Side-chain substitutions in a minibinder for UPF0260 protein AY605_03845

The target was the bacterial UPF0260 protein AY605_03845.

Target sequence: MSDTLRPEFWKNYSLAELTQAEWEALCDGCGLCCLIKLEDEDTQEVAYTKVACKLLDCTTARCSNYPDRLQYVPDCIQLTPEKLQTIHWLPSSCAYRRVEQGKSLPSWHYLVSGSRESVIQARKSAAGRCLSESDIHEDDIEDYIVRWVR

Starting binder sequence: GLSYEEYLRRARSSSMEEIRLTARFLRRKARYLFLMKANAGLSPEEEVELREARRAFRAWRLAFRERKREEEAAQ

Predicted complex (target, then binder):
């Protein structure tokens, strides 16, 4: 059961002012933050792979066990307004990053478009574009670096 | 900590099994620290540990790729 969402809450309130329901609703479920990332030691730039956390369903880009994810993936990222100050690798398409930066939501975000399919059609979702880390040999992870995560 | 070149020299002198296991260990360590940084931040010491793990991993992974190419060429 979700709480009431205030009209255009992503425009009218800062992240710190959002209710928990509004915070959860802001995520479009793109799944990109669940892709395994590699950091360049010299530049500290982050490269995304198309290899996803073992809990991510690569067909839907949904976490298969979101409530209990920390039992299975203890280092799973837990986004908060405070952490957005230190996390520099979130994609430019991420709603949390965009609202933190004072930007509007893109036209393909489901809160604007009315459909959760539009993030996939815009090619801003991991759905159908990733492989589970359970299905690959981890020694080969760098072969899966991609450039389409922005 | 060692330079990238010193790590690479050590990796190149190691067995294939040693290279594989060491690169795997370093990748797991670097990934853990990277995610901990995002979740909780790192101490200055942990920041150094992350840089060291990444530098070492790059060297050991290069040695792994070189050894694989040598094995394929010998077939």
């Amino acid at each position: 059961m979700s709480d009431t969402l205030r009209p255009e809450f992503w425009k009218n309130y800062s992240l710190a002012e959002l209710t928990q329901a509004e915070w959860e609703a802001l995520c479009d479920g793109c799944g990109l933050c669940c892709l395994i990332k590699l950091e360049d030691e010299d530049t500290q730039e982050v490269a995304y792979t198309k290899v996803a956390c073992k809990l991510l369903d690569c067909t839907t880009a949904r976490c298969s066990n979101y409530p209990d994810r920390l039992q299975y993936v203890p280092d799973c990222i837990q986004l908060t307004p405070e952490k957005l100050q230190t996390i520099h690798w979130l994609p430019s398409s991420c709603a949390y990053r965009r609202v933190e930066q004072g930007k509007s939501l893109p036209s393909w975000h489901y809160l604007v478009s009315g459909s959760r399919e539009s993030v996939i059609q815009a090619r801003k979702s991991a759905a159908g574009r990733c492989l589970s880390e359970s299905d690959i040999h981890e020694d080969d992870i760098e072969d899966y670096i991609v450039r389409w995560v922005r | 900590g060692l330079s990238y070149e010193e790590y690479l020299r050590r990796a190149r002198s190691s067995s294939m099994e040693e290279i594989r296991l060491t690169a795997r260990f370093l990748r797991r360590k670097a990934r853990y620290l990277f995610l901990m940084k995002a979740n909780a931040g790192l101490s200055p010491e942990e920041e150094v540990e992350l840089r060291e793990a990444r530098r070492a991993f790059r060297a050991w992974r290069l040695a792994f790729r070189e050894r694989k190419r040598e094995e394929e060429a010998a077939q």

All structures and changes in binding described here were computed predictions, not measurements.

1. The starting binder served as the template, the best design so far, and received R65->Y in helix 3. This variant was predicted to bind worse. R65 had formed a salt bridge with target D143, which a neutral tyrosine cannot do. Losing that charge may have mattered, but the new complex was too uncertain to confirm it.

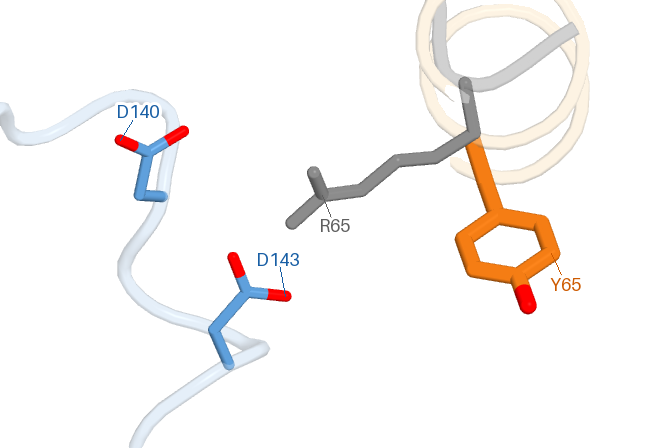
R65->Y with target D140 and D143, showing the old side chain in gray, the new one in orange and target residues in blue. In every panel, a dashed line is a polar contact in that particular model; the text follows the consensus of the predictions, so the two can differ.

2. With F34->K in helix 2, the design was predicted to bind worse. F34 had rested against target K37, E39, V46 and W89. No reliable placement emerged for the variant, but a flexible, charged lysine was probably a poor replacement for a flat ring beside valine and tryptophan.

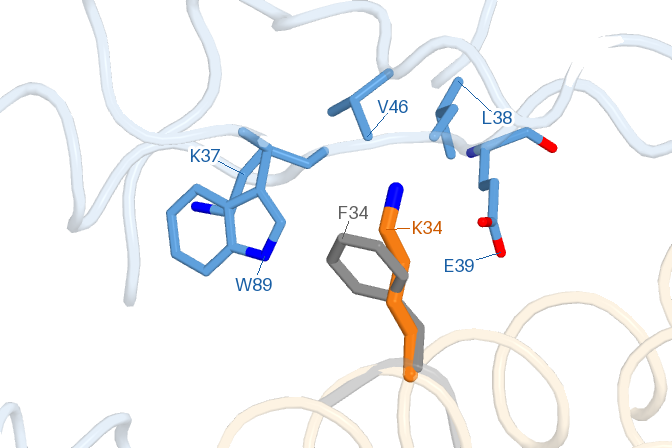
F34->K, laid onto the template's pose, with target K37, L38, E39, V46 and W89.

3. F34->Y also gave a variant predicted to bind worse. Tyrosine keeps the ring that had met target V46 and W89 and adds only a hydroxyl. The site may have lacked room or a hydrogen-bond partner for that group, although the model could not settle its position.

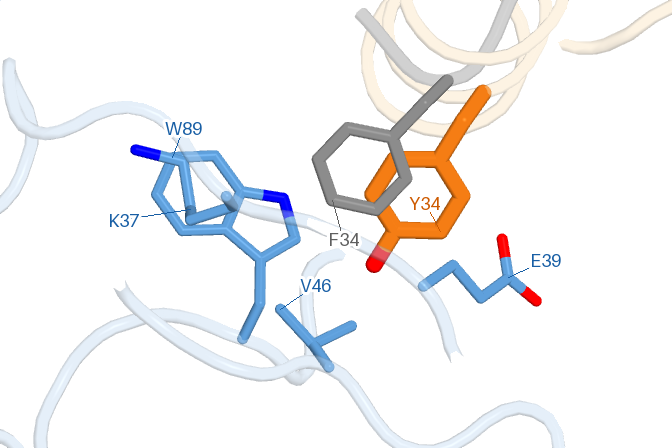
F34->Y with target K37, E39, V46 and W89.

4. After K37->Q in the binder's helix 2, predicted binding was worse. This lysine had made no lasting contact with the target, and the glutamine variant could not be placed dependably, so the contacts did not explain the result.

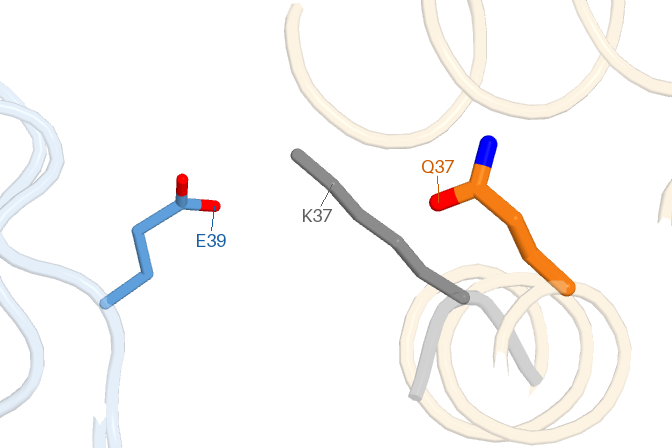
Binder K37->Q with target E39.

5. R27->V and R31->H, made together in helix 2, were predicted to worsen binding. R27 had formed a salt bridge with target D139, hydrogen-bonded to the backbone of E138 and lain against I141. Binder R31 had touched target I36 and paired with E133. The new contacts were unresolved, but shorter, largely neutral side chains plausibly served this acidic surface less well. Neither substitution could be blamed alone.

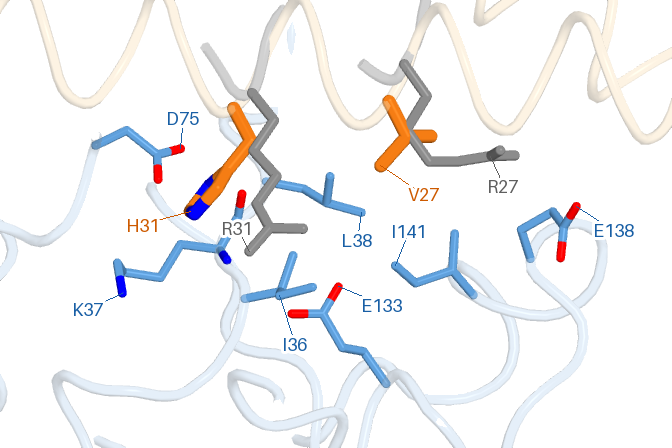
R27->V and R31->H with target residues including I36, E133, E138 and I141.

6. With L35->N in the binder's helix 2, the design was predicted to bind better. Leucine had simply leaned on target D75, whereas asparagine hydrogen-bonded to it and also touched I77. An amide can donate a hydrogen bond to a carboxylate, which likely made it the better neighbor. Elsewhere, binder Y32 and M36 reached target D75 and binder R27 paired with target E142, while binder N39 lost a hydrogen bond to target K83. This variant became the template.

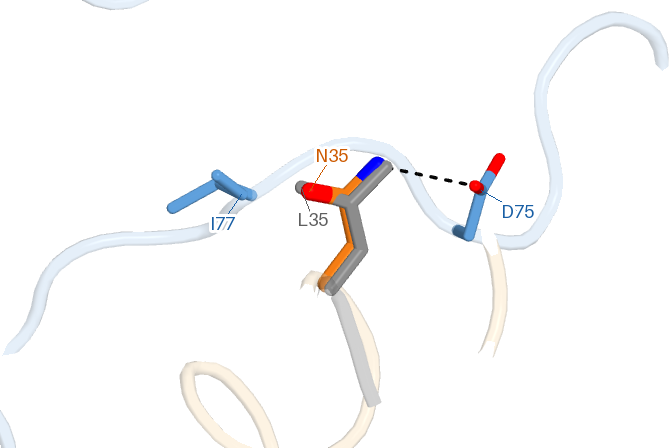
Binder L35->N with target D75 and I77.

7. The helix 3 pair R58->K and R61->H was predicted to improve binding. In the template, R58 had only rested on target E41; lysine kept that contact and added a salt bridge with D42. Binder H61 lay against target E142, as arginine had. Binder R27 lost its salt bridge with target D139, among other shifts. The lysine's charge pairing may have helped, but the two effects were not separated. Both substitutions were carried forward.

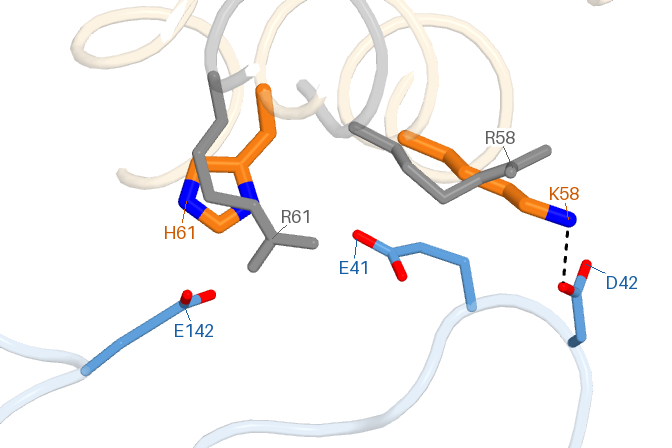
R58->K and R61->H with target E41, D42 and E142.

8. R54->L, in helix 3, produced a variant predicted to bind better. Arginine had formed a salt bridge with target E39 and touched E41, while leucine nestled against both. Glutamate has a nonpolar stem beneath its charged tip, and covering those stems may have been worth more than the ion pair. Binder N35 also gained a hydrogen bond to the backbone of target D75, and binder A38 met target I77, although binder Y32 and M36 left D75. L54 joined the template.

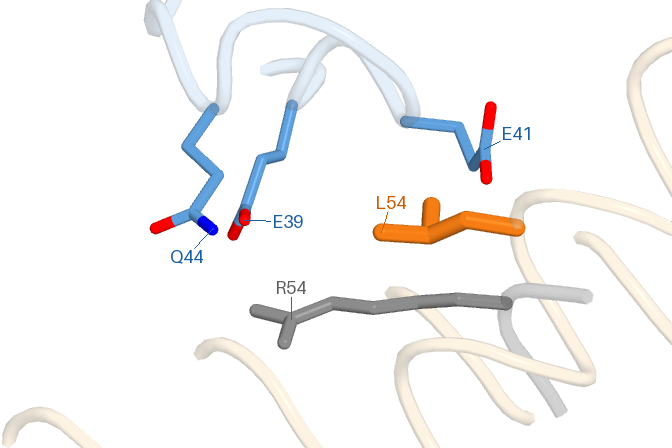
R54->L with target E39, E41 and Q44.

9. L50->H, in helix 3, left predicted binding about the same. Both side chains only grazed target E39, suggesting a peripheral position. A salt bridge appeared between binder R24 and target E138 without evident benefit, and the template kept L50.

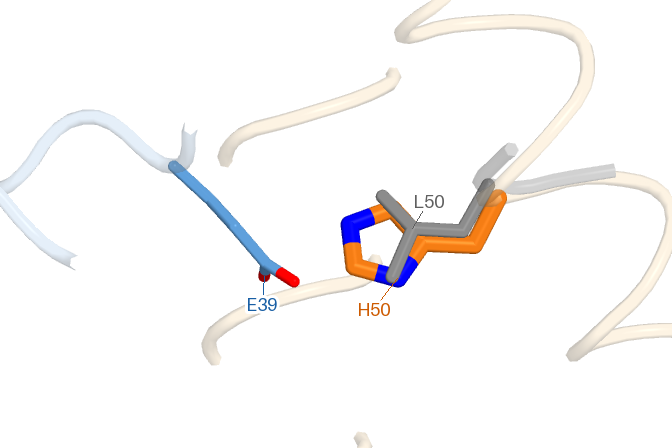
L50->H with target E39.

10. The N35->Y variant was predicted to bind worse. Asparagine had hydrogen-bonded to both the side chain and the backbone of target D75. Tyrosine spread across target K37, D75 and I77 but made neither bond, and binder R55 lost its salt bridge with target E41. Broader contact apparently did not compensate for well-placed hydrogen bonds.

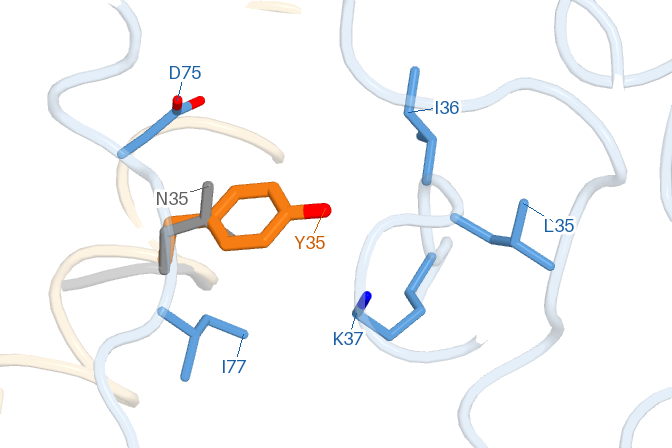
N35->Y with target L35, I36, K37, D75 and I77.

11. When F34->R was combined with N35->I, the design was predicted to bind far worse. No trustworthy arrangement was found for the complex. The pair removed both the ring beside target K37, V46 and W89 and the amide bonded to target D75, so it probably disrupted adjacent anchors, though the share of each substitution was unknown.

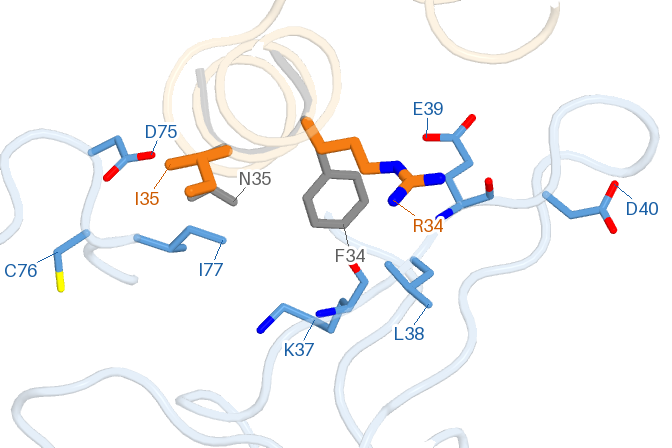
F34->R and N35->I, laid onto the template's pose, with target residues including K37, E39, D75 and I77.

12. N35->E made predicted binding far worse. The variant's geometry remained uncertain, but chemistry suggested a reason. A charged glutamate cannot donate the hydrogen bonds that asparagine had given target D75, and it would bring one negative charge close to another.

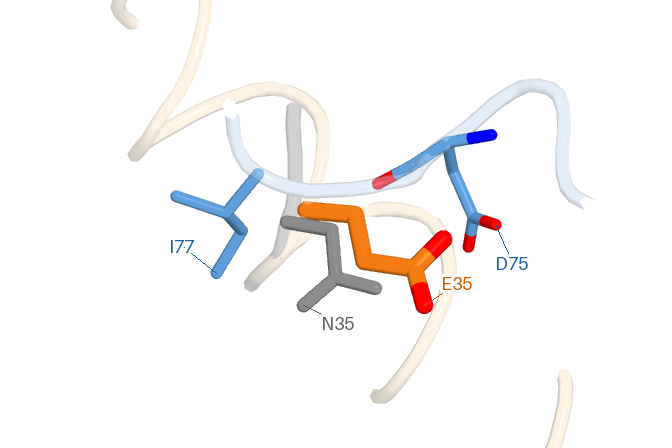
N35->E, laid onto the template's pose, with target D75 and I77.

13. With N39->L in helix 2, the design was predicted to bind worse. N39 had hydrogen-bonded to the backbone of target C76 and Q78, as well as to K83. Leucine merely touched target D75, and binder N35 lost its hold on target I77 and the D75 backbone. This target loop seemed to need a polar partner for its backbone groups.

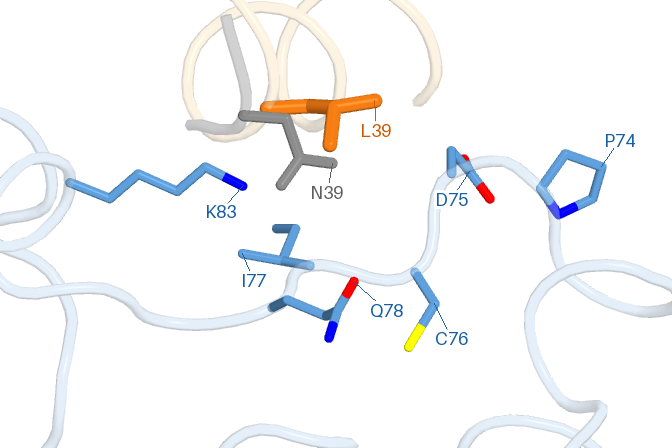
N39->L with target P74, D75, C76, I77, Q78 and K83.

14. Predicted binding was essentially unchanged by R28->H in helix 2. The salt bridge with target E138 gave way to a hydrogen bond, while binder R24 formed its own salt bridge with that glutamate. These contacts may have made up for the missing charge. The template retained R28.

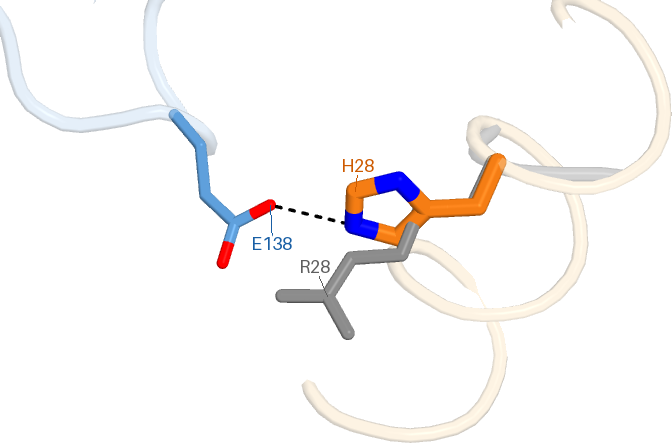
R28->H with target E138.

15. The F64->A variant, altered in helix 3, was predicted to bind about as well as the template. Phenylalanine had only brushed target D139 and alanine made no consistent contact, so the ring probably contributed little. Binder R24 and R27 gained salt bridges with target E138 and D139, while binder R20 and K68 lost theirs with target D139 and D140. The substitution was not kept.

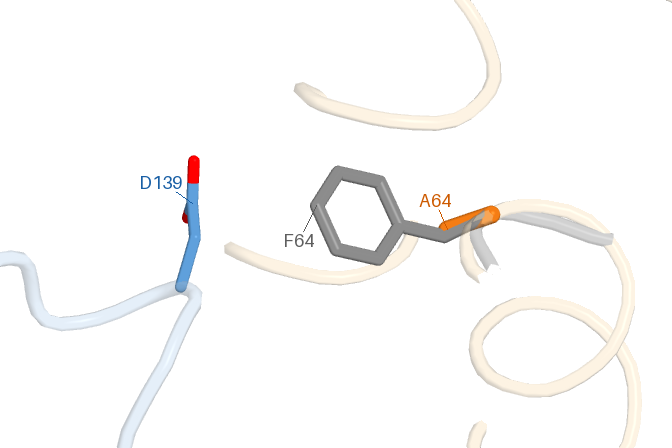
F64->A with target D139.

16. For F34->D, the prediction was far worse binding. Aspartate replaced the ring that had lain against target K37, V46 and W89, and the variant had no well-defined bound position. A short, charged group would cover little of that surface and might be repelled by nearby target E39.

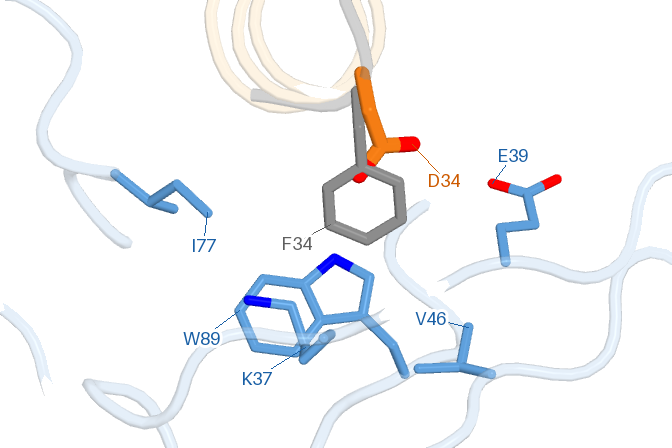
F34->D with target K37, E39, V46, I77 and W89.

17. F34->T was likewise predicted to make binding far worse. Threonine lost the contacts with target K37, V46 and W89 and scarcely reached E39. Binder A38 now touched target W89, but binder N35 lost its bond to the backbone of target D75. Since threonine is neutral, unwanted charge could not explain every loss at this position; the size, shape and nonpolar character of phenylalanine probably all counted.

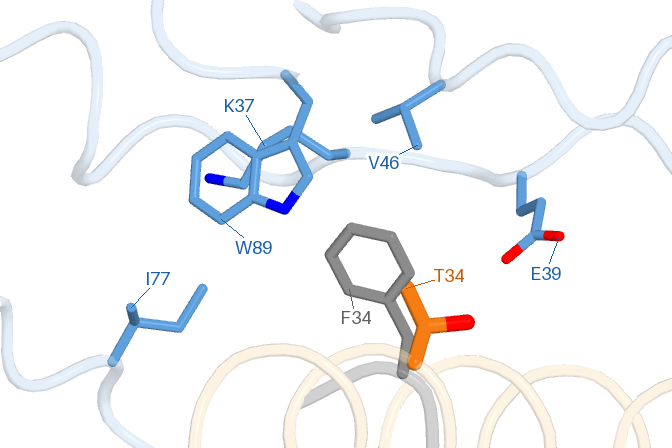
F34->T with target K37, E39, V46, I77 and W89.

18. A variant carrying R28->N and F64->N was predicted to bind worse. N28 made only glancing contact with target E138, where arginine had formed a salt bridge, and N64 lost the faint contact with target D139. Each position had tolerated a different substitution alone. Asparagine may have been too short to engage E138, but the cost could not be assigned to either change.

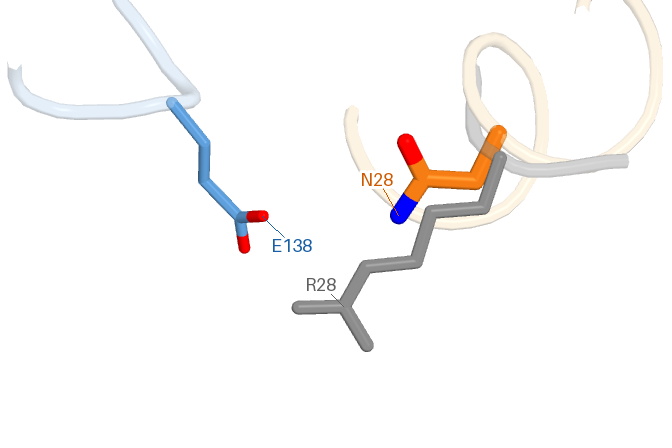
R28->N with target E138.

The best design overall was variant 8, which carried L35->N, R54->L, R58->K and R61->H. It was predicted to bind far better than the starting binder, and its interface was modelled with confidence.

Final binder sequence: GLSYEEYLRRARSSSMEEIRLTARFLRRKARYLFNMKANAGLSPEEEVELREALRAFKAWHLAFRERKREEEAAQ

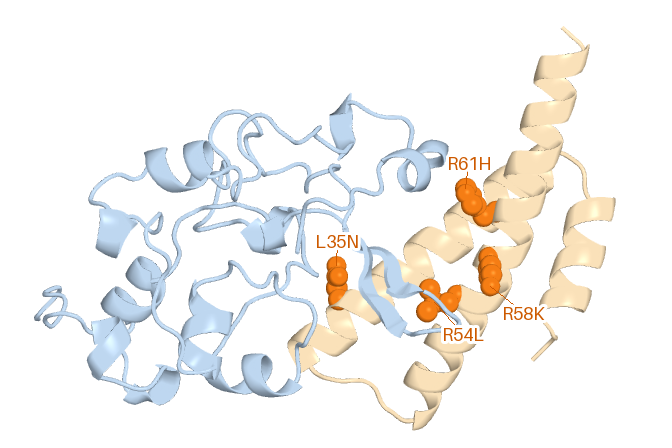
The whole final complex, with the target in pale blue, the binder in pale orange and the side chains that differ from the start as orange spheres.

For this target, the predictions favored a closely fitted cluster on binder helix 2. Position 34 called for phenylalanine against target K37, V46 and W89, and even tyrosine fell short. Positions 35 and 39 called for small amides, with N35 hydrogen-bonding to target D75 and N39 to target C76, Q78 and K83. On helix 3, the predictions preferred leucine to arginine at position 54, against target E39 and E41, and favored K58 and H61 as a pair, beside target D42 and E142.

Around these positions, the favored design met the target's acidic residues with positive side chains: binder R20, R24, R27, R28, R31, R51, R55 and K68. Histidine at 28 or 50 and alanine at 64 were each tolerated without gain. The predictions argued most strongly against a small polar or acidic residue at 34, an acid at 35, or replacing both with arginine and isoleucine. They also disfavored lysine at 34, leucine or tyrosine at 35, leucine at 39, asparagines at both 28 and 64, and the tested replacements of binder K37, R65, or R27 and R31 together.